# Substitutions in a minibinder against a Rhodopseudomonas PilT domain protein

The target is a PilT protein domain protein from Rhodopseudomonas.

Target sequence: MTTFVDTNIIGYLIDPEEEMHDWAKRAVEERRQHGPLVICDIVYSEFSVTMSDVRETNEIVTELALERLPFSDEVLFRAGQAFKAYKRRGGTKTNVLADHLIGAQAEVEGAPLLTNNARDYRSSFPNVTIIAPPPKQATA

Starting binder sequence: MNLEETLALAYIRRIYREIKRESEKNGNSDSPEDLRKFIDKAREYFKKRGLDEDILDEILSIILQ

Predicted structure:
Amino acid sequence: MTTFVDTNIIGYLIDPEEEMHDWAKRAVEERRQHGPLVICDIVYSEFSVTMSDVRETNEIVTELALERLPFSDEVLFRAGQAFKAYKRRGGTKTNVLADHLIGAQAEVEGAPLLTNNARDYRSSFPNVTIIAPPPKQATA
Amino acid sequence: MNLEETLALAYIRRIYREIKRESEKNGNSDSPEDLRKFIDKAREYFKKRGLDEDILDEILSIILQ
């Protein structure tokens, strides 16, 4: 079963100083038992912001064994509709958000999305299975 | 290699590249000081994560070959 990965998960994995590093590592270990981890082009572009060049960016993709899936027309259309609904709810951005594309692809493919923040996807994509860290808790 | 070791290799490789990039930017190459900095950083990471020193030797061998 495919699992889609959002940008922040990659950042947690490659930086051991991140608070969520160990959670992301365990989540990825678990999901790899069920199928490939996949990113879209927007996720590639977003995490590349901290990279020096394409070669370095591609090495991270290879090292993490991330697969790539292009956006279909169905995904692109669904993301546009999510943006339209976002504007109707009072959203202030003037263009389709990365989360609209990421969430739309997970929805169209019928696959779970691994993310640090379920809130980003809940309104637009209520039927997407979200794998996210639990709310902060004081228990061991 | 398991995921912990894969992530360690990725992290330490990025440290190595950052040190090499800055050295080349300043007109230096293969400085013993840069190698020492790199090995110190890699060792500190392994201590911090509680990782086996045998894995460190393997990772250094991969990166420095």

All structures and binding outcomes described here are computed rather than measured.

## Trial 1

Relative to the starting design, which is the first template, asparagine in place of Arg13 and glutamine in place of Arg49 weaken the predicted association. These arginines form salt bridges with target Glu63 and Asp22, respectively, and the variant cannot be placed reliably on the target. Losing positive charge opposite acidic residues is a plausible cause. Neither substitution is kept.

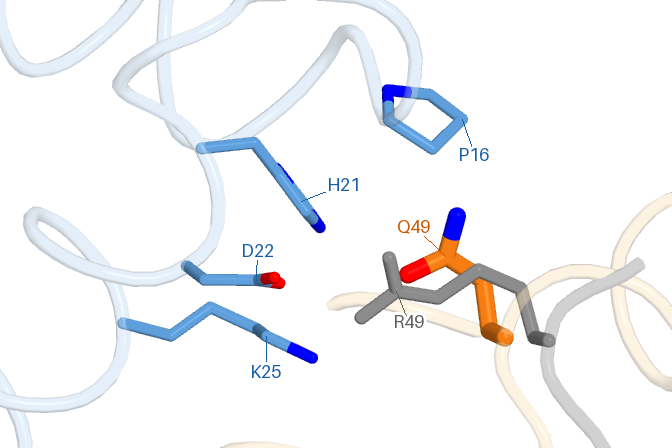
Glutamine (orange) in place of binder Arg49 (gray), with target Pro16, His21, Asp22 and Lys25 in blue. Only one of the repeated predictions is pictured each time, with dashes for its possible hydrogen bonds; the description keeps to bonds found in a majority of the models.

## Trial 2

Introducing leucine in place of Tyr11 decreases the predicted affinity. The tyrosine, on the binder's first helix, rests against Pro16 in a target loop, whereas the leucine variant has no well-defined binding mode. Aromatic rings stack well on proline, which may explain the loss. Tyr11 stays.

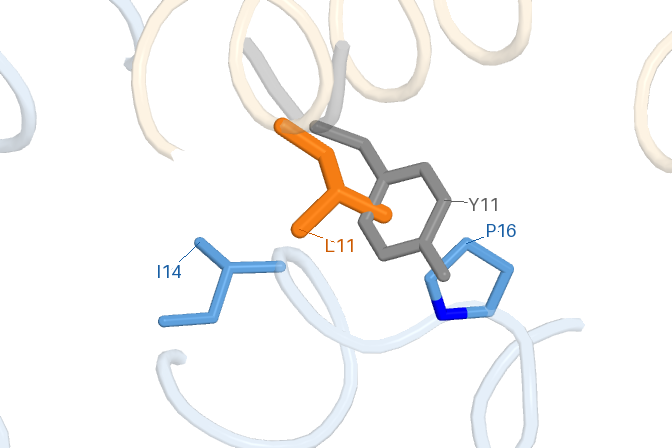
Leucine in place of binder Tyr11, near target Ile14 and Pro16.

## Trial 3

Consider methionine in place of each of Leu7, Tyr11 and Arg17, a combination predicted to worsen binding. In the template, Leu7 lies against target Leu13 and Lys25, Tyr11 meets target Pro16, and Arg17 pairs with target Glu59. The variant's position is uncertain, but flexible, neutral methionine offers none of the original branching, ring or charge. The template is retained.

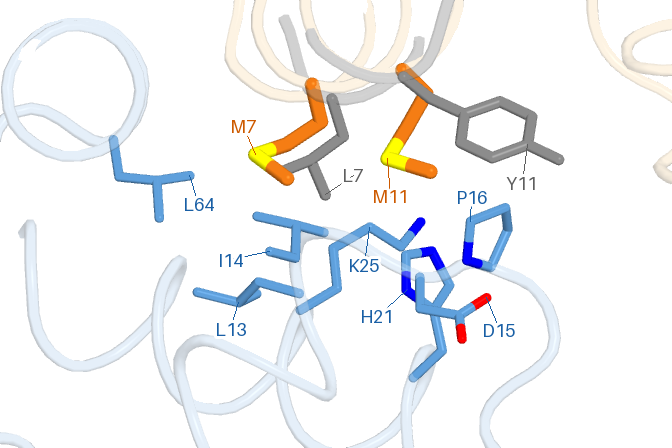
Methionines in place of binder Leu7 and Tyr11, overlaid on the template's pose, with target residues including Leu13, Pro16 and Lys25.

## Trial 4

With glutamate in place of Leu3, alanine in place of Glu4 and tryptophan in place of Arg17, the computed outcome is a loss of engagement. Leu3 normally sits against target Lys25, Val28 and Glu29, while Glu4 and Arg17 form salt bridges with target Lys25 and Glu59, respectively. No dependable complex emerges, perhaps because those bridges are removed and an acid is placed near target Glu29. The variant is dropped.

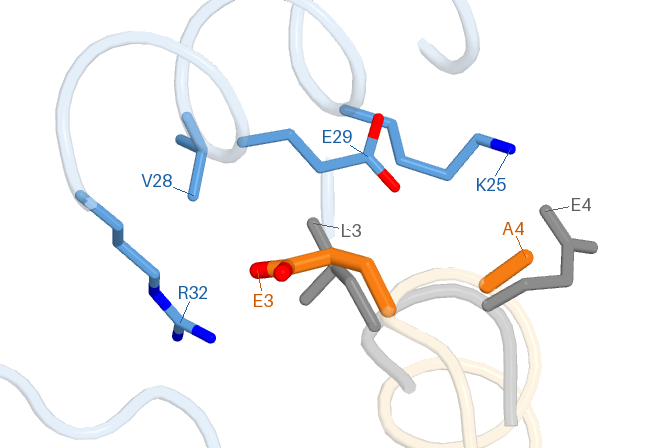
Glutamate and alanine in place of binder Leu3 and Glu4, overlaid on the template's pose, with target Lys25, Val28, Glu29 and Arg32.

## Trial 5

Relative to the template, arginine in place of binder Lys25 and methionine in place of binder Leu64 strengthen the predicted association. These positions, on the first and third helices, make no lasting contact with the target before or after, so contacts do not explain the gain. Both substitutions enter the template.

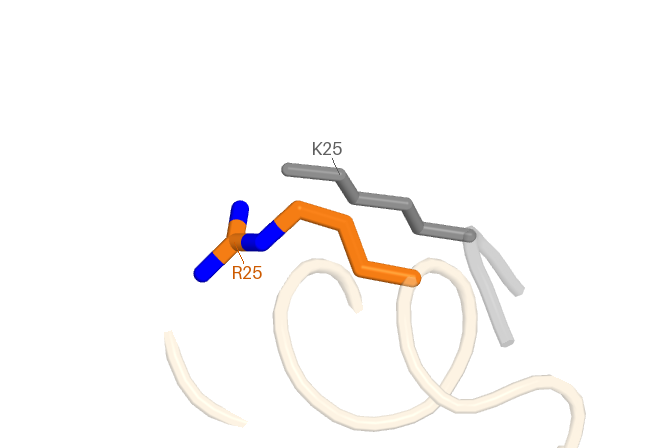
Arginine in place of binder Lys25, with no target residue near enough to show.

## Trial 6

Introducing phenylalanine in place of Leu9 greatly increases the predicted affinity. From the first helix, both side chains only graze target Glu63, leaving the improvement unexplained by contacts. The ring might instead steady the binder's own fold. Phe9 is carried forward.

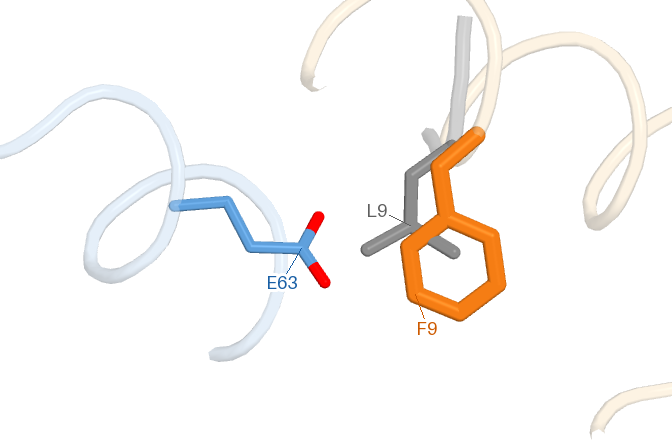
Phenylalanine in place of binder Leu9, near target Glu63.

## Trial 7

Consider glutamine in place of Glu4, methionine in place of Leu7 and alanine in place of Arg17, which together are expected to worsen binding sharply. The template's Glu4 pairs with target Lys25, its Leu7 contacts target Leu13 and Lys25, and its Arg17 now bridges to target Glu56 and Glu59. The variant finds no convincing placement, possibly for want of these charge pairs. It is discarded.

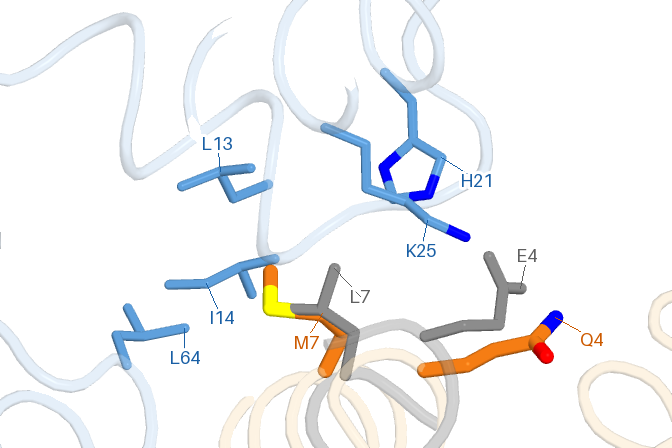
Glutamine and methionine in place of binder Glu4 and Leu7, with target residues including Leu13, His21 and Lys25.

## Trial 8

With tyrosine in place of Leu3, alanine in place of Leu7 and lysine in place of Arg13, the modelled outcome is a large loss of engagement. The leucines cover target Leu13, Lys25, Val28 and Glu29, and Arg13 pairs with target Glu59 and Glu63. The new contacts are unresolved. Since lysine preserves the charge, disturbed nonpolar packing is a reasonable suspect, though no substitution is isolated. The template stands.

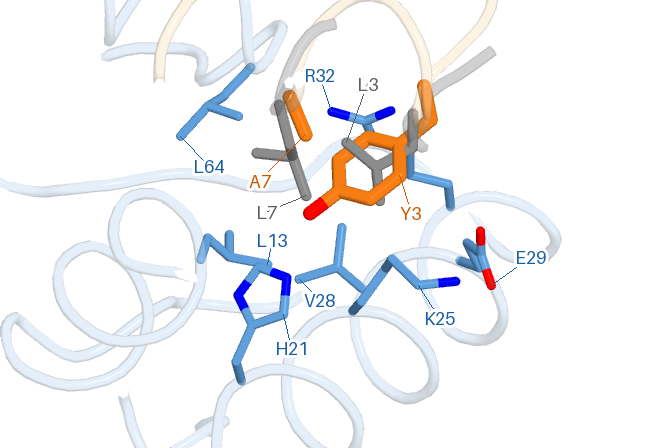
Tyrosine and alanine in place of binder Leu3 and Leu7, overlaid on the template's pose, with target residues including Leu13, Lys25 and Val28.

## Trial 9

Relative to the template, phenylalanine in place of both Leu3 and Glu4, with isoleucine in place of Arg17, greatly weakens the predicted association. The substitutions add bulk beside target Val28 and remove the charged partners of target Lys25, Glu56 and Glu59. The variant has no clear bound arrangement, suggesting that hydrophobic bulk is a poor exchange here. None is kept.

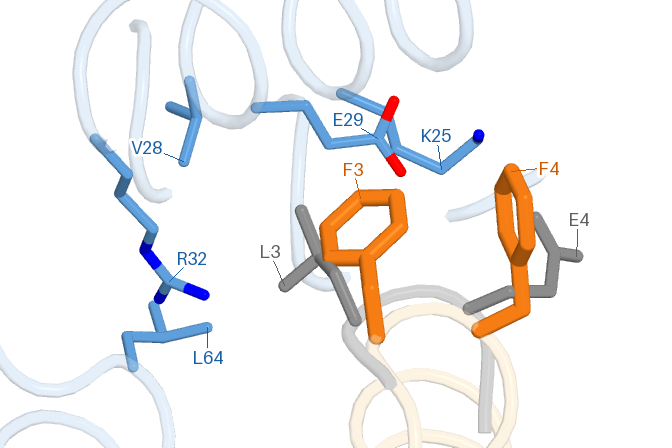
Phenylalanines in place of binder Leu3 and Glu4, overlaid on the template's pose, with target residues including Lys25, Val28 and Glu29.

## Trial 10

Introducing phenylalanine in place of both Ala10 and Tyr11 greatly decreases the predicted affinity. Ala10 scarcely reaches target Ile60 and Glu63, whereas Phe10 presses against these and target Ile14 and Leu64. Phe11 still meets target Pro16. Elsewhere, binder Arg17 loses its packing and Arg21 its salt bridge with target Glu56. The ring at position 10 may be too bulky, or the tyrosine hydroxyl may matter. The template is unchanged.

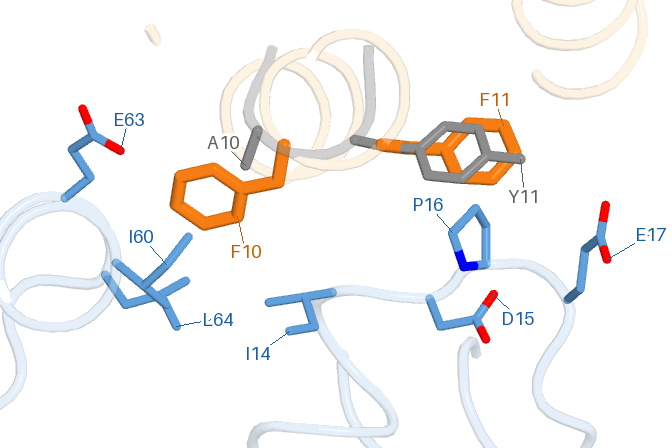
Phenylalanines in place of binder Ala10 and Tyr11, with target residues including Ile14, Pro16, Ile60 and Leu64.

## Trial 11

Consider proline in place of Leu3, leucine in place of Tyr11 and serine in place of Arg21, a set predicted to make binding much worse. In the template, Arg21 hydrogen-bonds to target Ser52 and pairs with target Glu56. The variant cannot be positioned with confidence, but serine lacks that reach and charge, leucine offers no ring to target Pro16, and proline may disturb packing near target Val28. The set is dropped.

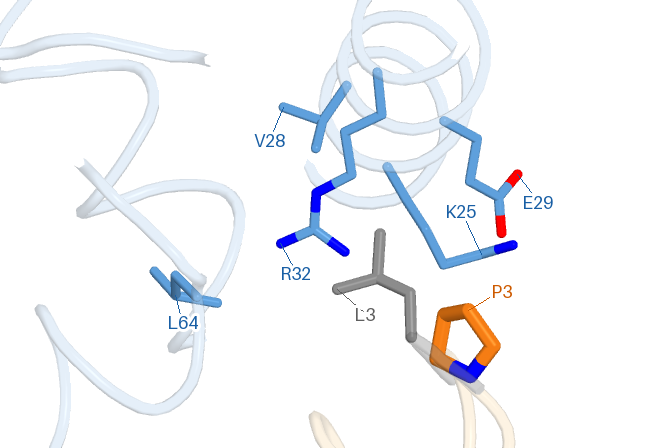
Proline in place of binder Leu3, overlaid on the template's pose, with target residues including Lys25, Val28 and Glu29.

## Trial 12

With aspartate in place of Glu4 and methionine in place of Tyr11, the computed outcome is a large loss of engagement. The original residues contact target Lys25 and Pro16, respectively, and the variant's geometry is uncertain. The shorter acid may reach the lysine poorly, and the aromatic ring is again absent. Neither substitution is adopted.

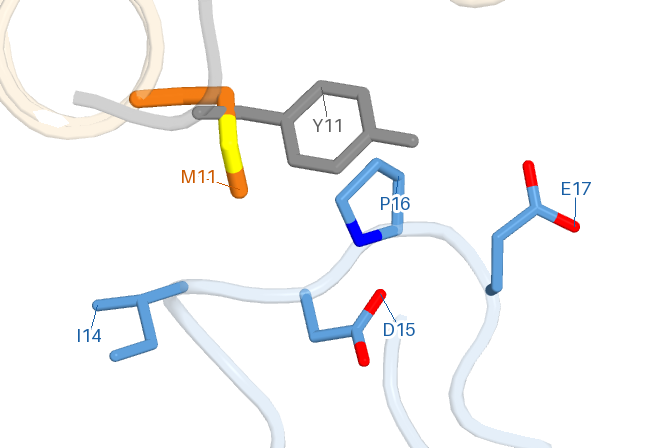
Methionine in place of binder Tyr11, with target Ile14, Asp15, Pro16 and Glu17.

## Trial 13

Relative to the template, lysine in place of Arg14 greatly weakens the predicted association. The arginine lies against target Ile14 and hydrogen-bonds to its backbone, while lysine holds no persistent contact. Binder Arg17 also stops packing against target Glu56. Charge alone appears insufficient, pointing to arginine's length and flat guanidinium group. Arg14 stays.

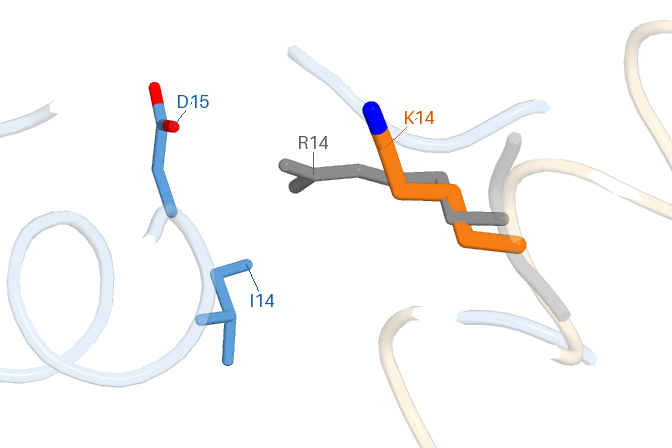
Lysine in place of binder Arg14, near target Ile14 and Asp15.

## Trial 14

Introducing isoleucine in place of Ala10, glutamate in place of Ser29 and alanine in place of Ser61 increases the predicted affinity. Ile10 settles against target Ile14, Ile60, Glu63 and Leu64, a largely nonpolar patch that alanine hardly reaches. Binder positions 29, in a loop, and 61, on the third helix, have no stable target contact in either design. Ile10 is thus the likeliest contributor, although it is not tested alone. The gain comes despite binder Arg17 and Arg21 losing their salt bridges to target Glu56. All three substitutions join the template.

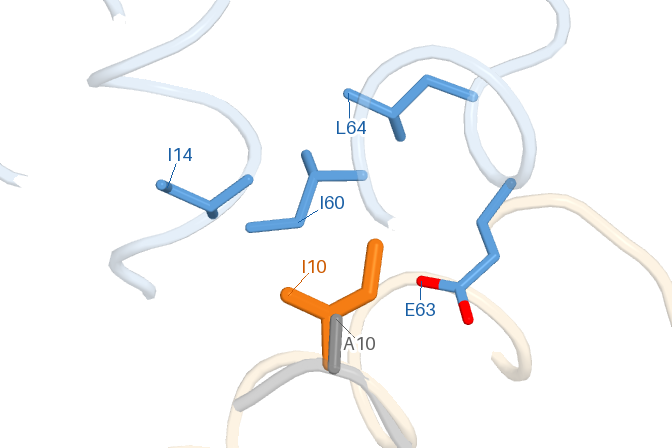
Isoleucine in place of binder Ala10, with target Ile14, Ile60, Glu63 and Leu64.

## Trial 15

Consider threonine in place of Glu4, valine in place of Ile10 and histidine in place of Arg13, which are expected to worsen binding severely. Thr4 and His13 make hydrogen bonds to target Lys25 and Glu63, respectively, instead of salt bridges, and position 13 loses target Glu59. Val10 keeps target Ile14 and Leu64 but gives up Ile60 and Glu63. Weaker charge pairing and reduced packing may both contribute. The template is retained.

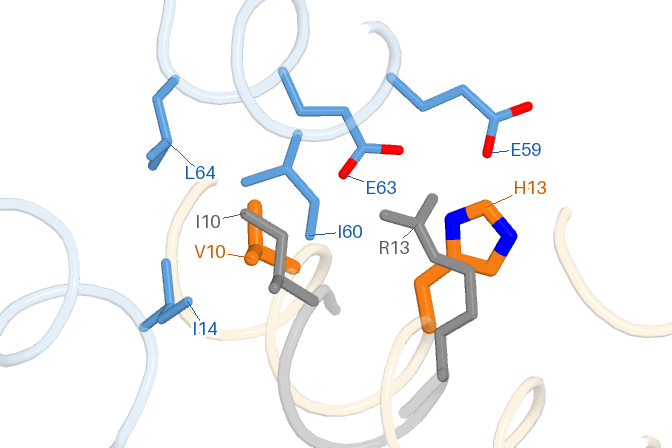
Valine and histidine in place of binder Ile10 and Arg13, with target Ile14, Glu59, Ile60, Glu63 and Leu64.

## Trial 16

With alanine in place of Leu7, the modelled outcome is a loss of engagement. Leucine fits against target Leu13 and Lys25, whereas alanine only brushes target Leu13 and His21. A new hydrogen bond from binder Arg14 to the backbone of target Thr50 apparently cannot offset the missing packing. Leu7 stays.

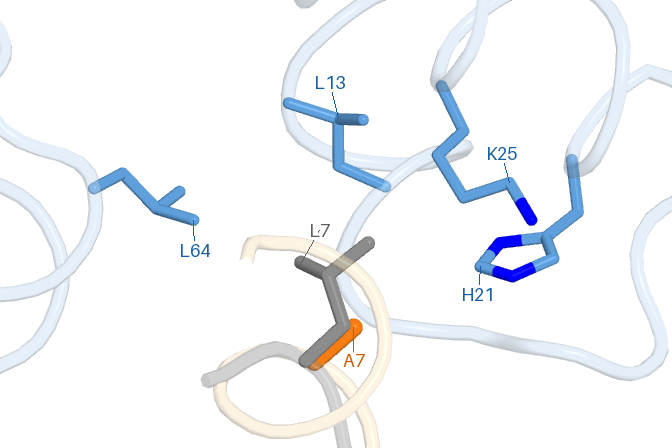
Alanine in place of binder Leu7, with target Leu13, His21, Lys25 and Leu64.

## Final design and the target's preferences

The best design comes from trial 14 and is predicted to bind far better than the start. It carries Phe9, Ile10, Arg25, Glu29, Ala61 and Met64.

Final binder sequence: MNLEETLAFIYIRRIYREIKRESERNGNEDSPEDLRKFIDKAREYFKKRGLDEDILDEILAIIMQ

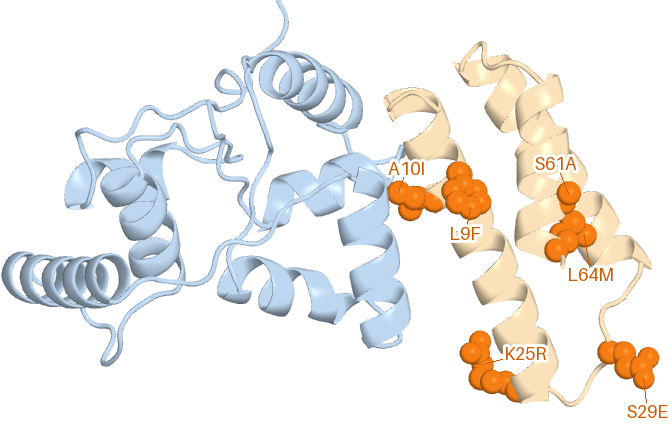
The final complex, with the target pale blue, the binder pale orange and side chains that differ from the start as orange spheres.

The predictions favor an interface carried by the binder's first helix, supported by Tyr45 and Arg49 of the second, which meet target Pro16 and Asp22. For packing, they favor leucines at positions 3 and 7 around target Lys25, isoleucine at 10 against target Ile14, Ile60 and Leu64, and tyrosine at 11 on target Pro16. Phenylalanine at 9 is strongly favored despite minimal contact.

For polar contacts, they favor glutamate at 4 opposite target Lys25, arginines at 13 and 17 facing the acidic patch of target Glu59 and Glu63, and arginine at 21 reaching target Ser52. Arginine is preferred to lysine at 14, although it is not among the final model's steady contacts.

Single substitutions argue against alanine at 7, leucine at 11 and lysine at 14. Combined substitutions argue, less specifically, against neutralizing the salt bridges, replacing Leu3 or placing phenylalanine at both 10 and 11.